User: The target is a DUF433 domain-containing protein, and the binder is a 92-residue minibinder. Where do they meet?

Target sequence: MVIVMRIEINDYIVSDSGICGGTPTFSGTRIMVWQVLEMLEGGMSVEEIISSFGVPLKKEHISAALNYAGIIAKGRDNVVIGIDR

Starting binder: QNFADLNLTDAQFEESIEAIIEVMTKNGVPEEAKEIFRNIMELLGKKRRKSIFRHAYMLVEYIKNNFDVSPATIQALYDAVEEQYRIVAAQQ

Folding the sequences together gives this model.
């Protein structure tokens, strides 16, 4: 028996243990959020990213990825990651 | 995988991409996957070529998760990216 755990991070991003090992993906796709962040870092525009995949991404997905990264970088709830206090 | 930034000439870039696509062709990777790989590599190669092998590795993972391709084929693609990285790194 396989137990599938699914967490809806926001309207556009999910963590589903049956999809990419639970790595955050865009809802309804197998495209990982980190892949889009890497493409943005690589200098691709939002339009170029949206038009490059065989599945429909929207500007809202790209915006949600940046929002997710921003929450992590902001240190939500004063979480300290990988450093001494 | 840790891919250092490298300087690639146009010839090195083109040869690396074609070598990886040749491995895709030999292993029966769907044409749609090859087109996506080529298009994104061309875009990223214009914008941030120095990290192109990290981007190539990322796209193999995209293919793994979005196309019905055997684990053996996916491993061959990762190996091809690593091989092209080592060839260019040795030429720095």
């Amino acid at each position: 028996m396989v137990i599938v755990m699914r967490i809806e991070i926001n309207d556009y991003i999910v963590s589903d243990s049956g999809i990419c090992g639970g790595t955050p993906t865009f809802s309804g796709t197998r495209i990982m959020v980190w892949q889009v962040l890497e493409m943005l870092e690589g200098g691709m525009s939002v339009e170029e990213i949206i038009s490059s995949f065989g599945v429909p991404l929207k500007k809202e997905h790209i915006s949600a990825a940046l929002n997710y990264a921003g929450i992590i970088a902001k240190g939500r709830d004063n979480v300290v990651i990988g450093i001494d206090r | 995988q840790n891919f250092a930034d490298l300087n690639l000439t146009d010839a090195q870039f083109e040869e690396s991409i074609e070598a990886i696509i040749e491995v895709m062709t030999k292993n029966g990777v769907p044409e749609e996957a090859k087109e996506i790989f080529r298009n994104i590599m061309e875009l990223l190669g214009k914008k941030r070529r120095k990290s192109i092998f990290r981007h190539a590795y990322m796209l193999v993972e995209y293919i793994k998760n979005n196309f019905d391709v055997s684990p053996a084929t996916i491993q061959a693609l990762y190996d091809a990216v690593e091989e092209q990285y080592r060839i260019v790194a040795a030429q720095q």

Reply: The target's site spans helices and loops. It offers nonpolar surface at C20, M32, W34, M39, M44 and F53, acidic groups at E38, E41 and E48, and further polar groups at R30 and Q35. Every structure and binding effect here is inferred by computation, not observed.

User: Each mutant is compared with its parent, the best design so far. What does H55L do in the binder?

Reply: The modelled interface deteriorates sharply. Binder H55, in helix 3, only grazes target E38, E41 and G42, yet the mutant cannot be placed reliably. Leucine may be a poor neighbour for this acidic patch.

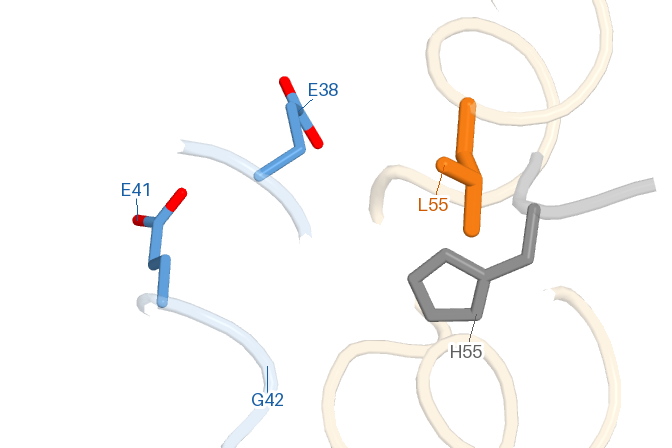
Binder H55L, with the old side chain gray, the new one orange, and target E38, E41 and G42 blue. In every panel, a dashed line is a polar contact in that particular model; the text follows the consensus of the predictions, so the two can differ.

User: What about Y62M with N65D?

Reply: This is a far poorer predicted binder. In the parent, Y62 rests against target F53, while N65 contacts target C20 and makes a backbone hydrogen bond to target R30. The mutant's position is uncertain, and neither substitution can be blamed alone.

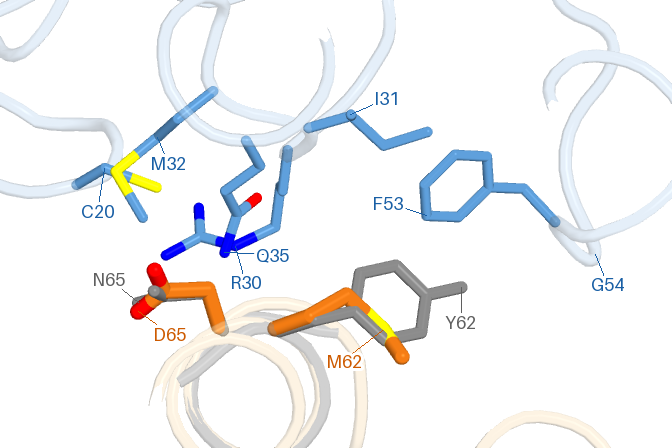
Binder Y62M and N65D near target C20, R30 and F53.

User: And E32D, I40A, L43V and E61D?

Reply: Together they are expected to reduce affinity greatly. Binder I40 and L43 cover the target's M44 region, binder E61 meets target M32 and W34, and binder E32 skims target G54. Shortening the nonpolar pair may leave gaps, though no dependable arrangement emerges to show this.

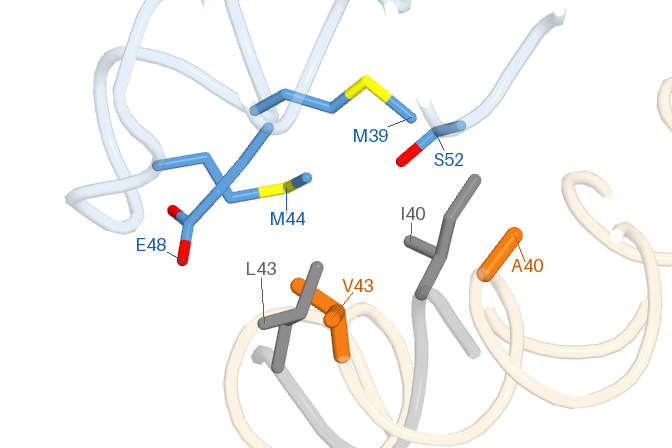
Binder I40A and L43V beside target M39, M44, E48 and S52.

User: How does N66Q fare?

Reply: It is expected to hurt badly. Binder N66 lies against target R30 and hydrogen-bonds to its backbone, whereas the mutant has no settled placement. Glutamine keeps the amide but adds a carbon, suggesting that reach matters here.

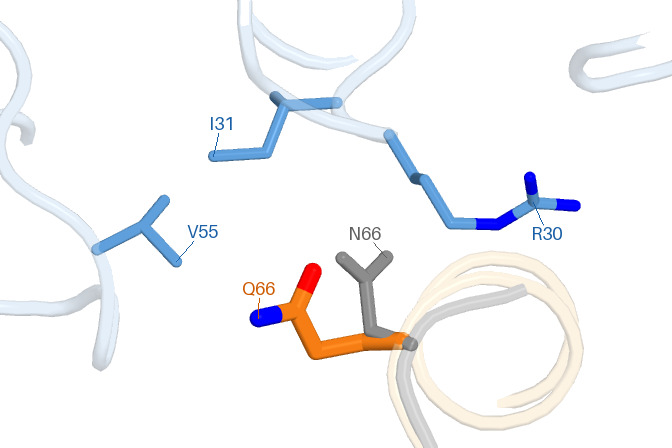
Binder N66Q with target R30, I31 and V55.

User: What happens with I36S, K47M, E61S and N66E?

Reply: The modelled interface becomes much worse, leaving the new contacts unresolved. Methionine cannot keep binder K47's salt bridge to target E48, and glutamate lacks binder N66's side-chain hydrogen-bond donor. The serines also shorten binder E61, beside target W34, and the peripheral binder I36. Any of these could contribute.

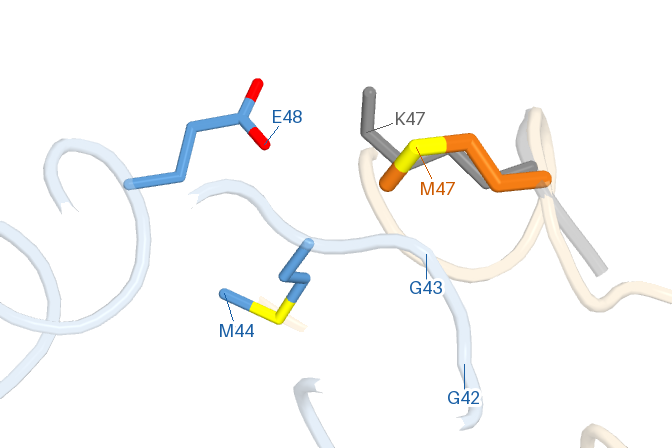
Binder K47M near target G43, M44 and E48.

User: What does R48F do alone?

Reply: A large drop in affinity is expected. Binder R48 reaches from a loop to target E41 and G42, forming a salt bridge with the glutamate. Phenylalanine cannot pair with that charge, which may explain why no convincing complex emerges.

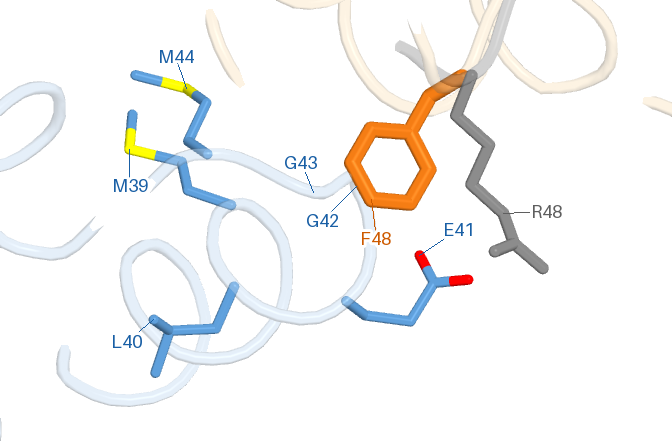
Binder R48F beside target E41 and G42.

User: And R48M, H55F, M58R and E61W together?

Reply: They give a much poorer predicted binder, with no trustworthy pose. Binder R48 loses the charge that pairs with target E41, and bulky rings replace binder H55 and E61. Binder M58, nestled among target W34, Q35, E38 and M39, becomes charged. These effects cannot be separated.

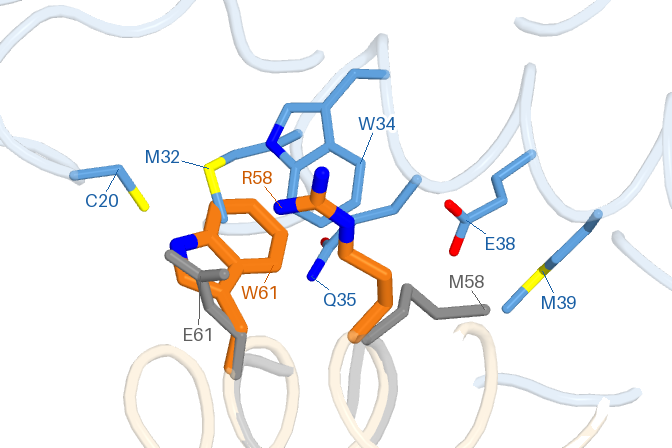
Binder M58R and E61W near target M32, W34, Q35 and M39.

User: What about R48N with H55L?

Reply: The pair is expected to hurt severely, and the binder's placement becomes unclear. Short, neutral asparagine cannot replace binder R48's salt bridge to target E41. However, H55L is very damaging alone, so asparagine's share is unknown.

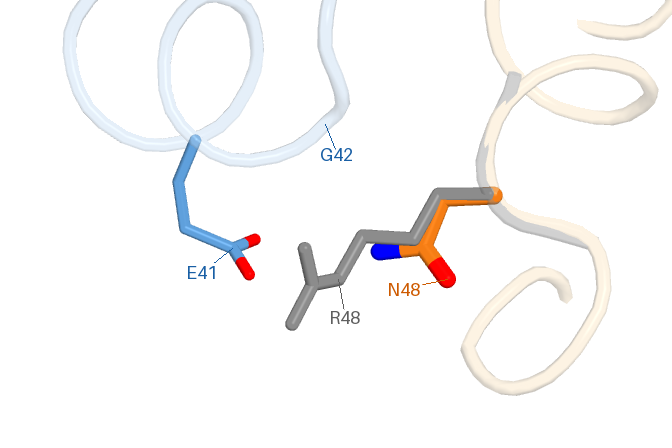
Binder R48N with target E41 and G42.

User: How do L43E and L44G fare?

Reply: The modelled interface deteriorates greatly. Both binder leucines sit in helix 2 against target M44. The new contacts are undetermined, but glutamate could repel target E48, while glycine removes nonpolar surface and may loosen the helix.

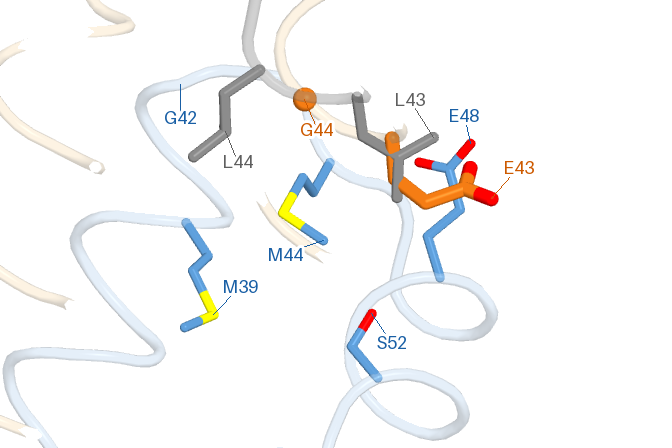
Binder L43E and L44G beside target G42, M44 and E48.

User: And L43I?

Reply: It is expected to enhance affinity, and this mutant becomes the parent. Leucine contacts target M44 and E48, while isoleucine keeps only M44. Binder K47 trades its contact with target M44 for a hydrogen bond to the backbone of target G43, and binder H55 settles against target E38. Branching that preserves size and nonpolar character may let neighbours fit better.

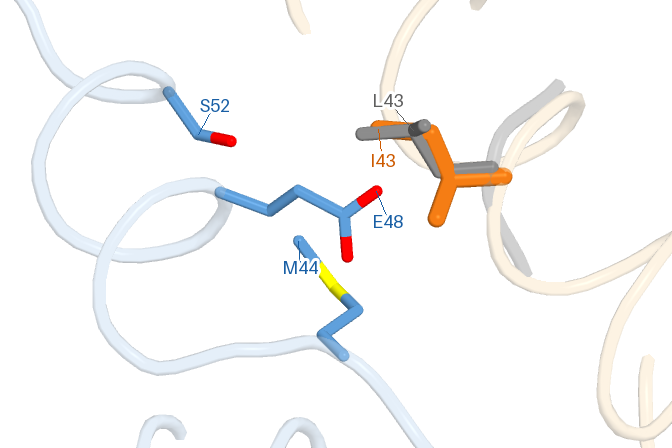
Binder L43I near target M44, E48 and S52.

User: What do I36Y and L44H do?

Reply: They are expected to reduce affinity sharply, and no reliable arrangement is found. Binder I36 only brushes target S52, while binder L44 lies against target G42 and M44. Histidine may be too polar there, or tyrosine too bulky at the edge.

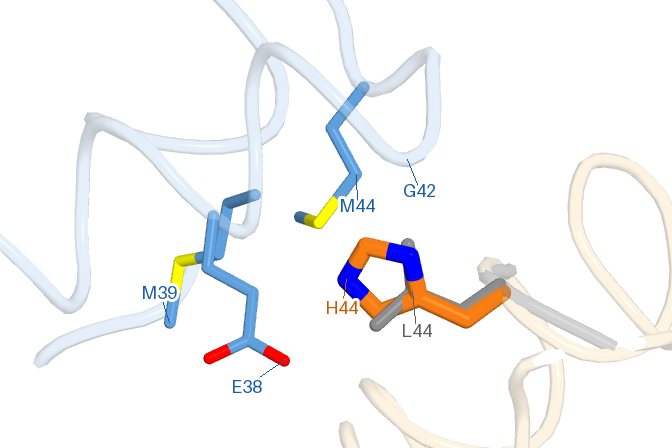
Binder L44H with target M39, G42 and M44.

User: What about M58K with Y62D?

Reply: This mutant is a far poorer predicted binder. The parent's M58 and Y62 cover a largely nonpolar target surface including W34, M39 and F53. Burying charges there is probably costly, though the mutant's contacts cannot be established.

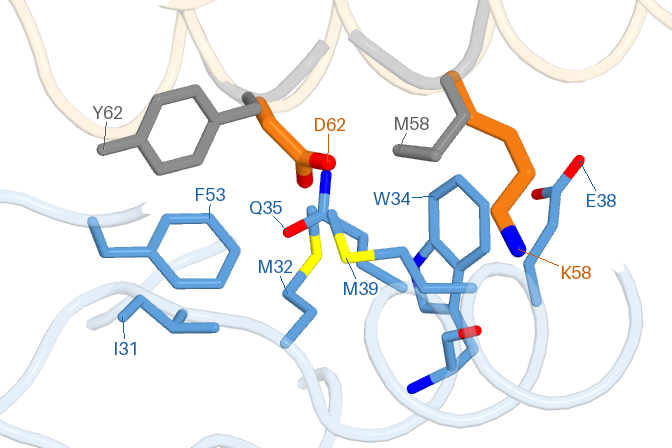
Binder M58K and Y62D near target W34, M39 and F53.

User: And R48K, M58R, E61Q and Y62D?

Reply: The modelled interface deteriorates drastically, with no clear pose. Binder position 48 keeps its charge, and position 61, formerly against target M32 and W34, keeps roughly its size. Charging binder positions 58 and 62 is again a plausible cause, but is not isolated.

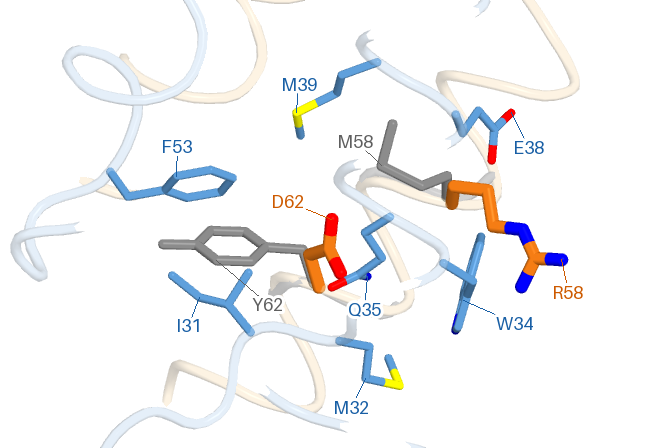
Binder M58R and Y62D beside target W34, M39 and F53.

User: What happens with R54K, H55K, E61D and N65F?

Reply: The modelled interface improves, and all four pass into the new parent. Where binder H55 hydrogen-bonds to target E38, K55 forms salt bridges with target E38 and E41. Binder K54 keeps arginine's bridge to target E38 but loses E41. Binder F65 retains asparagine's contacts and adds target M32, which the shorter binder D61 gives up while staying against target W34.

Binder R48 also gains a backbone-to-backbone hydrogen bond with target G42, as binder K47 loses its bond to target G43. Better charge pairing and aromatic packing may both contribute, but no substitution earns the credit alone.

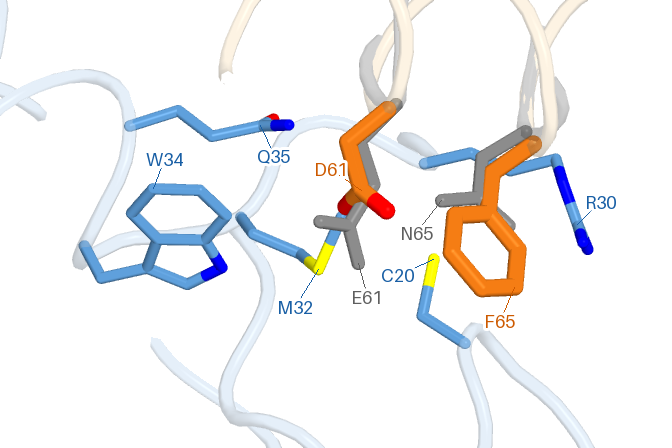
Binder N65F and E61D near target C20, R30, M32 and W34.

User: How do D61A and Y62I fare?

Reply: They are expected to hurt, so the parent stays. Binder A61 only skims target W34, which aspartate contacts more fully, while binder I62 keeps target F53 and adds Q35. Binder K47 and K55 gain hydrogen bonds to the target backbone, but binder K54 loses its salt bridge, R48 its backbone bond and K55 its packing against target E38. The losses apparently outweigh the gains.

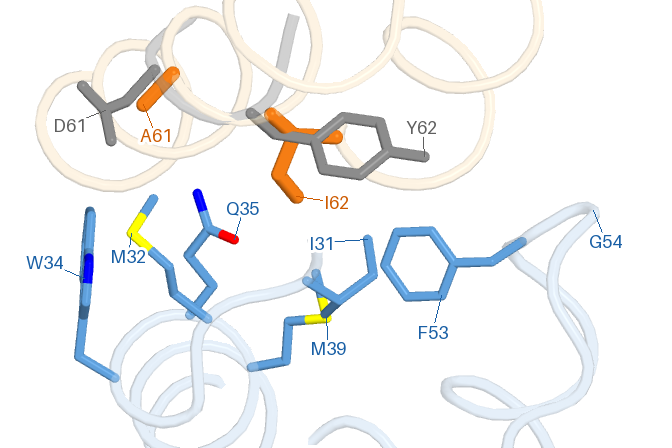
Binder D61A and Y62I with target W34, Q35 and F53.

User: What about Y78V with E83A?

Reply: This is a better predicted binder, and both substitutions are kept. They lie in binder helix 4, without lasting target contact before or after. Binder D61 gains a hydrogen bond to target Q35, but the contacts do not explain how these distant changes help.

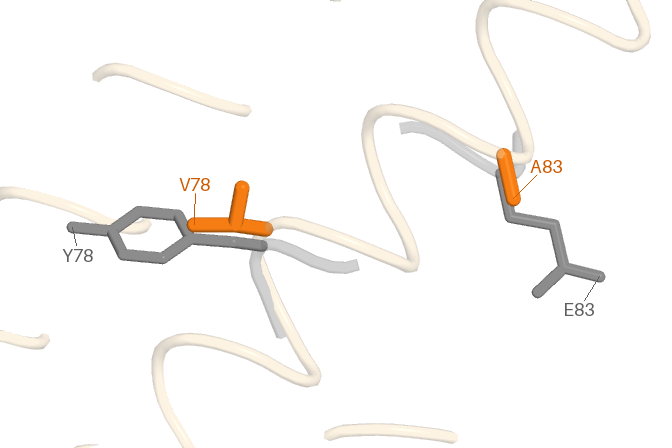
Binder Y78V and E83A, with no target residue close enough to draw.

User: Which design is best overall?

Reply: The one carrying L43I, R54K, H55K, E61D, N65F, Y78V and E83A. It is a far better predicted binder than the start, with a confidently modelled interface.

Final binder: QNFADLNLTDAQFEESIEAIIEVMTKNGVPEEAKEIFRNIMEILGKKRRKSIFKKAYMLVDYIKFNFDVSPATIQALVDAVEAQYRIVAAQQ

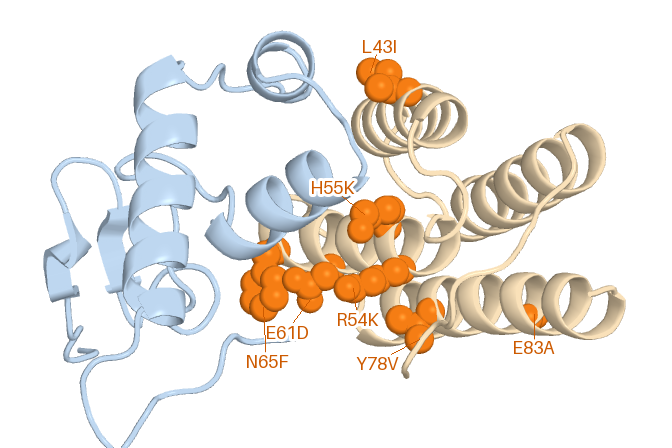
The final complex, with the target pale blue, the binder pale orange and side chains that differ from the start as orange spheres.

User: What does this target want from a binder?

Reply: The predictions favor substantial nonpolar side chains at binder positions 40, 43 and 44 around target M44, with isoleucine preferred to leucine at 43. They also favor positive charges facing the target's acids: binder K47 for target E48, and binder R48, K54 and K55 for target E38 and E41.

Along binder helix 3, the favored design sets M58 against target W34, Y62 against target F53, and F65 against target C20 and M32. Short polar side chains, binder D61 and N66, hydrogen-bond to target Q35 and the backbone of target R30, respectively.

Single substitutions argue against leucine at binder position 55, phenylalanine at 48 and glutamine at 66. Less directly, since the evidence comes from combined changes, the predictions favor keeping charge away from binder positions 43, 58 and 62, and not shrinking 40, 43 or 44.